Scientist: One lysine on a helix of the target, an IPExxxVDY family protein from Persicobacter, faces a cluster of acids on our antibody Fv. Here are the sequences, numbered sequentially along each chain.

Target: MKKRRLLVENNYDFQLMGIVAPMRAYKMVWYINQAMRIAFAKQKECTVHPFGREPIDISFYTYEAPYGNYRFIENRAVKSPKGEIHYLIPELKEFDFLLYVQGEMHKDYFERLKNGLEQLSIVHYFKIFEVDRIKAKENLIF

Starting Fv: VH: QVQLQQSGTELKKPGASVKISCKATGYTFSFGDTEWIKQRPGHGLEWIGEIFLDMGATNYNENFKGKATFTANTSSNTVYMQLSSLTSEDSAVYYCARDIDKYGALYWGQGTLVTVSA VL: DIVMTQSQKFMSTSVGDRVSVTCKASQNIYYDLAWYQEKPGQSPKTLIYSASSRHSGVPDRFTGSASGTDFTLTITNVQSEDLAEYFCQQDSVFLRTFGGGTKLEIK

Backbone model:
């Protein structure tokens, strides 16, 4: 008799952007919070287990709104004990920060965030991604 | 090379105010923040706060709220720090500095000596 | 606030020696630490960033290392021009804080 496994589908129903800015994460978050009147808050580092790689610790911030959740993530992991530099999403290593919004109205909130970021000259560059085309996208589920 | 040029030495009486300038010259990155640090003999270094030139947003160490006020003239790439209601405890060298890399290293101005004496 | 402690206020050494300046953080700051050199009559200059990376133009006799919350600036083959005060600074969270400094004298 063949065992049936419950299939759990990973939820990639969120909007994602990468940000290039010459600033430490906590300064960038403070600036975003002031400029957009939102309240990203630092979370305890999370250990992520990338497929085929050593575990990495990721620094990130969250903002919980009534209709959506925002994450602001340092793409560069905390240095390993050996001093090695790793990335949450290696194919996006040119981006200092990854920002996403998830929730019932995430597309509308993401558009407002995008428009707000366009007004910030400290943001050198940002790019909106189709998450399905990112190889390491499962690393974003933490 | 990056240079932060500060205004010169100030001698003040208690109760006065002083305004220190910091002008960035010799580099192409004009965006970012300018930070201010107090160095008093025997008390080490204290971070006062920062101003983001782009939007004029300010962030102060709680210990300096009401003491220090930052302003900027973006057309001249110059920031100012005003210290109000001076006391002898405000006698120090004041540095402006910029963090233009993402690793938290600072480039320092030459310092401005402020002396407050009766 | 993150307190940065440099327990040695003064150190004396000779040209050619090896000396270590230590700095301890009151909580985990990962590798978010810089070392500065302040020579008499000069403003501070960056030696080390990210705990162990040398700033451009800094001689390789200056090295930084970290073990937990303990940070070390090591100067090998000390030169007479290394007469300075050395201090650490953390930039892990809002509100930069600095060590009290270590004055290095060269005999």
């Amino acid at each position: 008799m063949k065992k049936r496994r419950l299939l759990v589908e990973n939820n990639y129903d969120f909007q994602l952007m990468g940000i290039v800015a010459p600033m430490r994460a906590y300064k960038m978050v403070w600036y975003i919070n002031q400029a957009m009147r939102i309240a990203f808050a630092k979370q305890k580092e999370c250990t992520v287990h990338p497929f085929g790689r050593e575990p990495i610790d990721i620094s990130f911030y969250t903002y919980e709104a009534p209709y959506g959740n925002y994450r602001f993530i340092e793409n560069r992991a905390v240095k390993s004990p050996k001093g090695e530099i790793h990335y949450l999403i290696p194919e996006l290593k040119e981006f200092d920060f990854l920002l996403y919004v998830q929730g019932e109205m995430h597309k509308d909130y993401f558009e407002r965030l995008k428009n707000g970021l366009e007004q910030l000259s400290i943001v050198h560059y940002f790019k909106i991604f189709e998450v399905d085309r990112i190889k390491a996208k499962e690393n974003l589920i933490f | 090379q990056v240079q932060l040029q500060q205004s010169g030495t100030e001698l003040k009486k208690p109760g006065a105010s002083v305004k220190i300038s910091c002008k960035a010259t010799g580099y192409t990155f004009s965006f970012g923040d300018t930070e201010w640090i107090k160095q008093r003999p025997g008390h080490g270094l204290e971070w006062i706060g920062e101003i983001f030139l782009d939007m004029g947003a300010t962030n102060y160490n709680e210990n300096f709220k009401g003491k220090a006020t930052f302003t900027a003239n973006t057309s001249s790439n110059t920031v100012y720090m005003q210290l109000s209601s001076l006391t002898s405890e405000d006698s120090a060298v004041y540095y402006c500095a910029r963090d233009i890399d993402k690793y938290g290293a600072l480039y320092w101005g030459q310092g401005t000596l402020v002396t407050v004496s009766a | 606030d993150i307190v940065m402690t440099q327990s040695q206020k003064f150190m004396s050494t000779s040209v050619g020696d090896r000396v270590s300046v230590t700095c301890k953080a009151s909580q985990n700051i990962y590798y978010d630490l810089a070392w500065y050199q302040e020579k008499p009559g000069q403003s501070p200059k960056t030696l080390i960033y990210s705990a162990s990376s040398r700033h451009s133009g800094v001689p390789d006799r200056f090295t930084g290392s970290a073990s937990g919350t303990d940070f070390t600036l090591t100067i090998t083959n000390v030169q007479s021009e290394d007469l300075a005060e050395y201090f650490c600074q953390q930039d892990s969270v809002f509100l930069r804080t600095f060590g009290g400094g270590t004055k290095l004298e060269i005999k």

Colleague: That is target K27, which forms salt bridges with heavy D33, E35, E50 and D99. Every structure and binding effect we discuss is computed, not measured.

Scientist: In the first round, would light Y30F + light R96G bind better or worse than the reference, our best design so far?

Colleague: Far worse, by prediction. In CDR-L1, Y30 hydrogen-bonds to target E45 and rests against it and V78, while R96 in CDR-L3 sits near the like-charged target K27. The variant has no reliable pose, and I can't separate the mutations' effects.

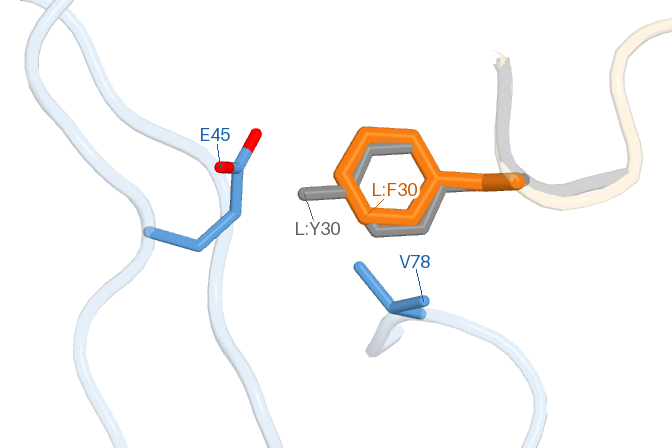
Light Y30F, laid onto the earlier pose near target E45 and V78, with the old side chain gray, the new orange and target residues blue. In every panel, a dashed line is a polar contact in that particular model; the text goes by what most predictions agree on, which may be fewer bonds.

Scientist: Where does heavy K102R + light Y31R land?

Colleague: Below the reference, in the model. In CDR-H3, arginine keeps the lysine's salt bridge to target D96 but also meets target R76, which may repel it. Light R31 gives up the tyrosine's packing on target K79 and only grazes E45 and V78. Either could be responsible.

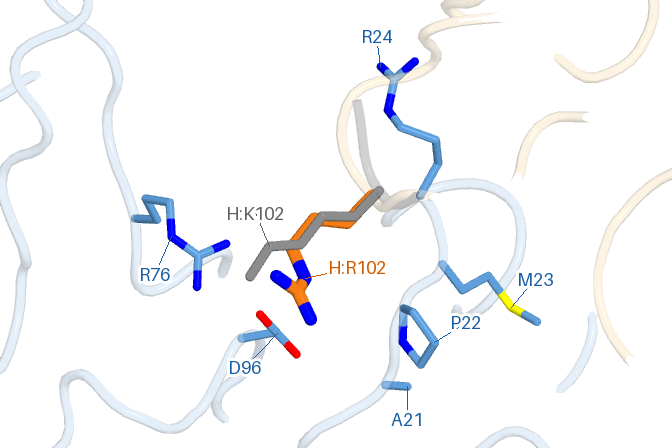
Heavy K102R with target P22, R76 and D96.

Scientist: Does heavy D99Y + light S52T push affinity up or down?

Colleague: Sharply down, it's predicted, with no dependable pose. Light S52 only brushes target K79, whereas heavy D99 pairs with target K27. I suspect replacing that acid with a bulky neutral ring, though the pair doesn't isolate it.

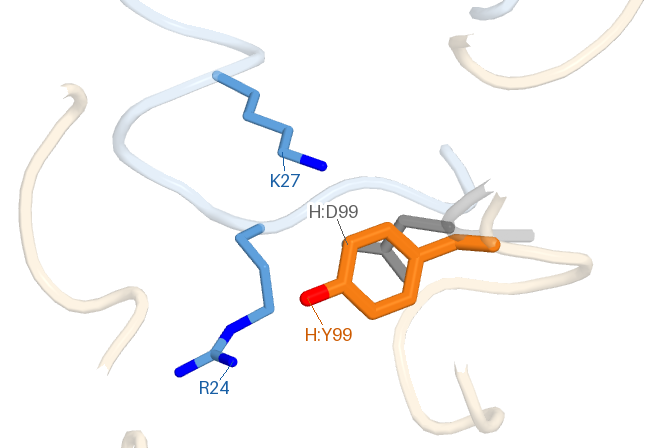
Heavy D99Y with target R24 and K27.

Scientist: Is light Y30A alone better or worse?

Colleague: Predicted better, so it becomes the reference. Alanine loses the hydrogen bond to target E45 and scarcely reaches V78. The contacts don't explain the gain, but the tyrosine appears dispensable.

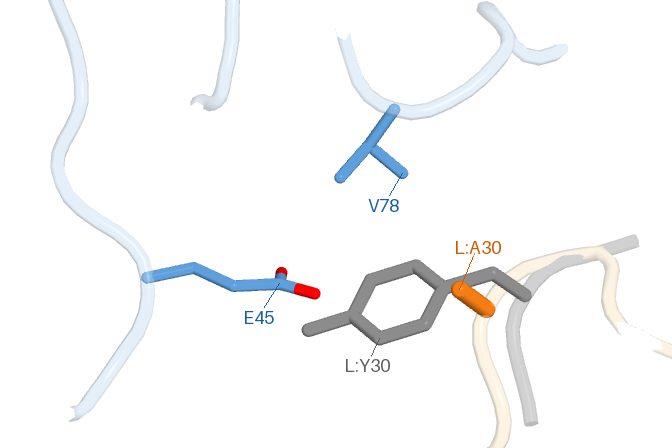
Light Y30A with target E45 and V78.

Scientist: Where does heavy K102M fall?

Colleague: Far below the reference, computationally, without a trustworthy pose. Methionine is similarly long but uncharged, so the salt bridge to target D96 probably matters.

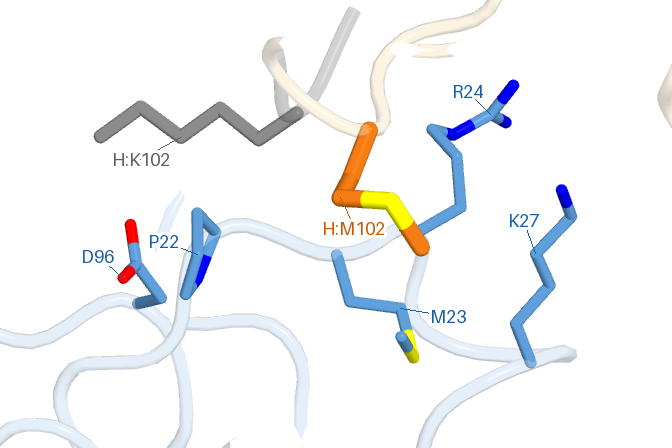
Heavy K102M, laid onto the earlier pose near target P22, M23 and D96.

Scientist: Which way does heavy G32K move affinity?

Colleague: Neither way, the prediction suggests, so we keep glycine. This CDR-H1 position goes from grazing target I122 to grazing S121, and the new charge finds no partner.

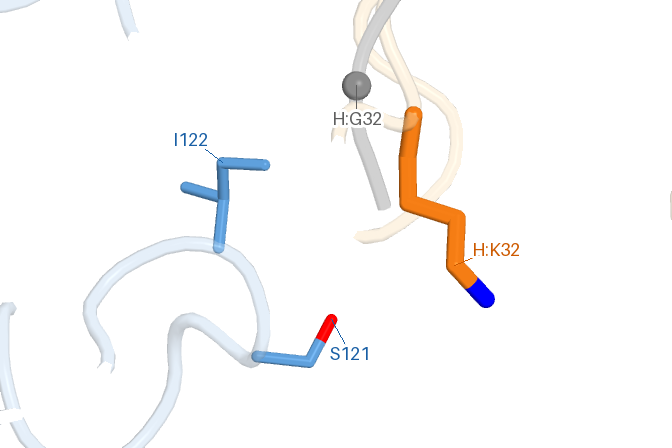
Heavy G32K with target S121 and I122.

Scientist: Would heavy E35I + light S52T bind better or worse?

Colleague: Worse, as modelled. Isoleucine loses the salt bridge to target K27, and heavy E50 loses its bridge too. In CDR-L2, threonine drops the hydrogen bond that S52 now makes to target K79. A weakened acid cluster is a plausible cause, but S52T is never tested alone.

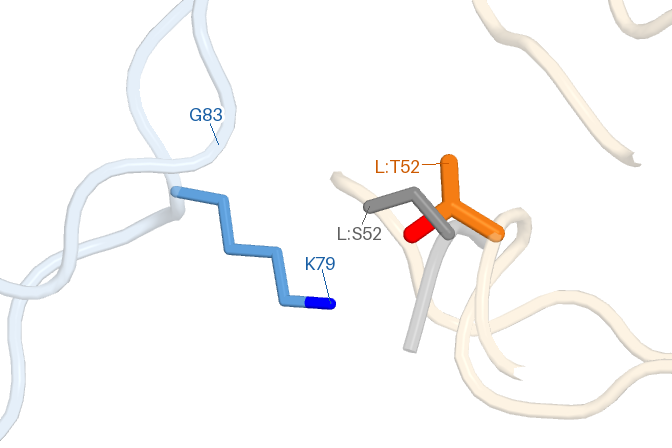
Light S52T with target K79 and G83.

Scientist: Where does heavy A57V land?

Colleague: It's predicted below the reference. Both side chains lie against target W30 from CDR-H2, so the contacts don't settle why. Perhaps branched valine fits less comfortably beside that ring.

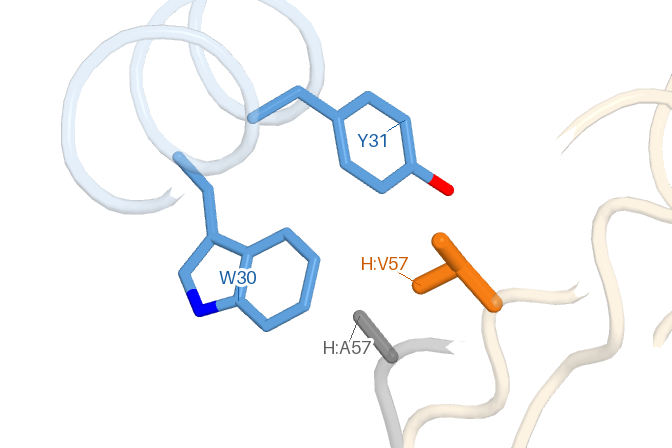
Heavy A57V with target W30 and Y31.

Scientist: What's your view of heavy D54Q + heavy T58N, up or down?

Colleague: Well down in computed affinity, with no credible pose. In CDR-H2, D54 hydrogen-bonds to target Y31 and S121, while T58 merely skims W30. Longer, neutral glutamine may miss those bonds, though T58N could contribute.

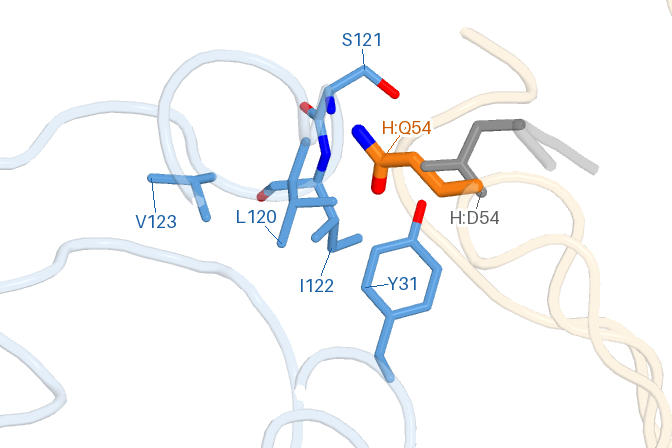
Heavy D54Q, laid onto the earlier pose near target Y31 and S121.

Scientist: Is heavy F31G better or worse?

Colleague: Neither; it's predicted about the same, and phenylalanine stays. The ring lies against target P22, I122 and H124, while glycine hardly reaches I122. Heavy K102 and light D32 gain packing on target D96 and R24, respectively, which may compensate.

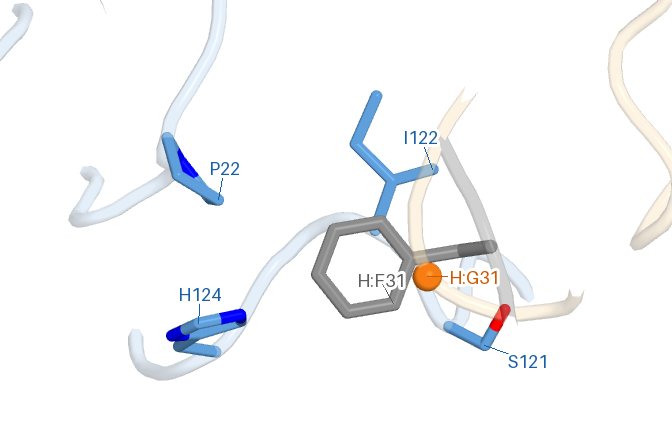
Heavy F31G with target P22, I122 and H124.

Scientist: Where does light D91M stand?

Colleague: Far below the reference in the prediction, and no pose is convincing. This CDR-L3 aspartate forms a salt bridge and a backbone hydrogen bond with target R24, and hydrogen-bonds to Y26. Methionine can't supply the polar side-chain interactions, which likely explains the drop.

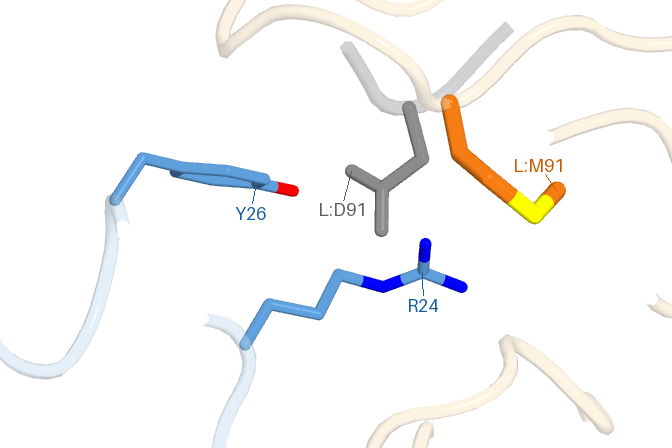
Light D91M with target R24 and Y26.

Scientist: Does heavy F31E send affinity up or down?

Colleague: Down, the model says. Glutamate rests on target S121 instead of P22, I122 and H124. Since glycine is tolerated, losing the ring seems an insufficient explanation; a charge beside this largely nonpolar patch may be the cost.

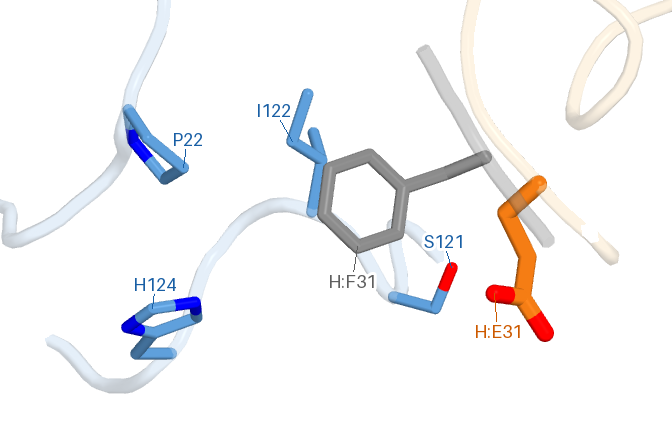
Heavy F31E with target P22, S121, I122 and H124.

Scientist: Would light A30K + light F94Y bind better or worse?

Colleague: Far better, by prediction, and both carry forward. Where alanine only grazed target V78, lysine packs against it, forms a salt bridge with E45 and hydrogen-bonds to S59, despite target K42 nearby. In CDR-L3, F94 just skimmed target Y26, whereas tyrosine lies against Y26, K27 and W30. Both look useful, but I can't divide the credit.

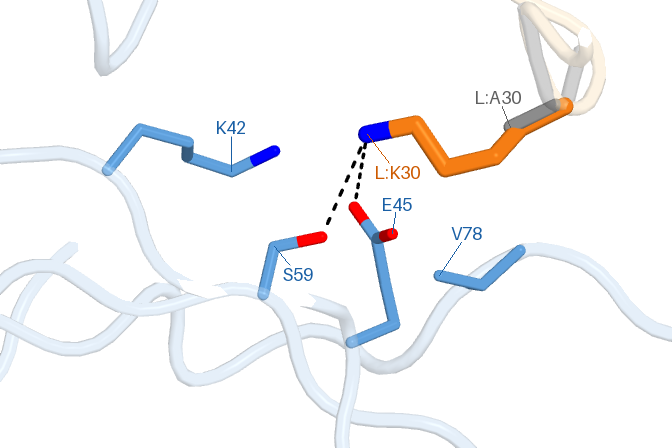
Light A30K with target K42, E45, S59 and V78.

Scientist: Where does heavy M55I + light Y31N land?

Colleague: Above the reference, as computed, and it takes over. In CDR-H2, isoleucine keeps the methionine's contact with target Y31 and adds A35, a nonpolar neighbor on the helix. Smaller light N31 keeps target V78 but trades K79 and S80 for P81 and G83. Either may improve the fit, and heavy Y103 also gains a backbone hydrogen bond to target R24.

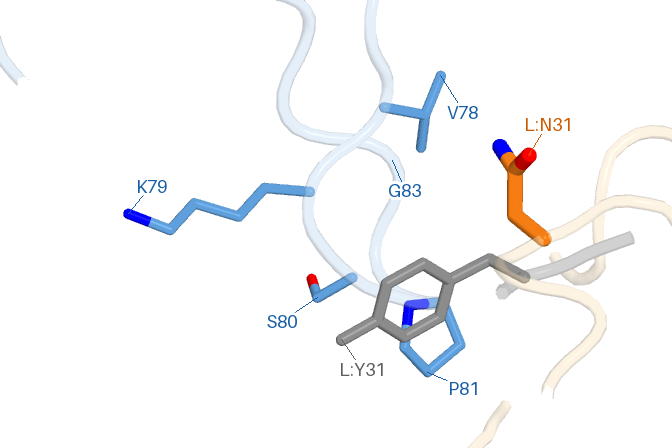
Light Y31N with target V78, K79, S80, P81 and G83.

Scientist: And heavy L53P + light R96L, up or down?

Colleague: Neither, it seems from the prediction, so the reference stands. Heavy position 53 has no steady target contact either way. Light L96 removes the like charge beside target K27 and packs on Y26, but heavy E50 loses its bridge to K27 and heavy Y103 its bond to R24. Gains and losses may cancel.

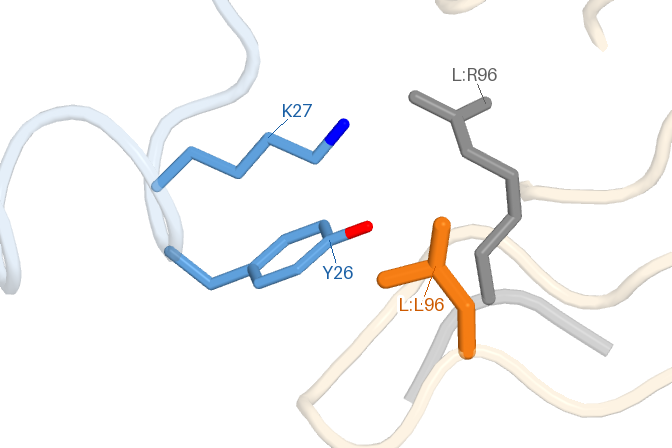
Light R96L with target Y26 and K27.

Scientist: Which design is best overall?

Colleague: The one with heavy M55I + light Y30K + light Y31N + light F94Y. It is predicted to bind far better than the start, with a confidently modelled interface.

Final Fv: VH: QVQLQQSGTELKKPGASVKISCKATGYTFSFGDTEWIKQRPGHGLEWIGEIFLDIGATNYNENFKGKATFTANTSSNTVYMQLSSLTSEDSAVYYCARDIDKYGALYWGQGTLVTVSA VL: DIVMTQSQKFMSTSVGDRVSVTCKASQNIKNDLAWYQEKPGQSPKTLIYSASSRHSGVPDRFTGSASGTDFTLTITNVQSEDLAEYFCQQDSVYLRTFGGGTKLEIK

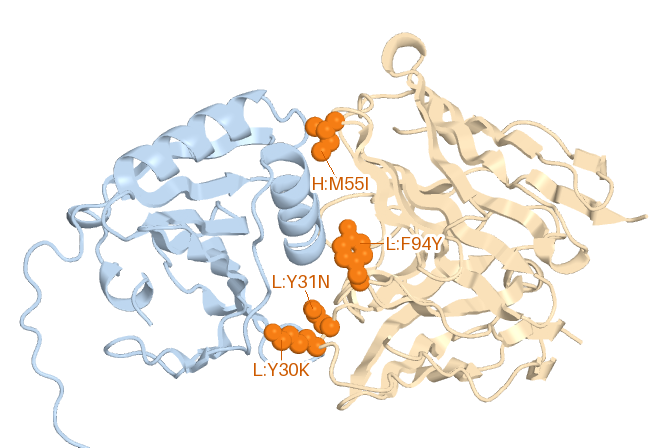
The final complex, with the target pale blue, the binder pale orange and side chains that differ from the start as orange spheres.

Scientist: So what does this target want from a binder?

Colleague: The predictions favor complementary charges: heavy D33, E35, E50 and D99 around target K27, light D32 and D91 at target R24, and heavy K102 at target D96. The support is clearest for light D91 and heavy K102, each mutated alone. They also favor keeping heavy D54 for hydrogen bonds to target Y31 and S121.

Along the target helix bearing Y26, W30 and Y31, the best model places aromatic heavy F52 and light Y94, nonpolar heavy I55 and small heavy A57. Light K30 reaches target E45, and compact light N31 sits by target P81, although these, like I55 and Y94, arrive in paired mutations. The predictions argue against neutralizing the charged anchors, putting valine at heavy 57 or adding an acid at heavy 31.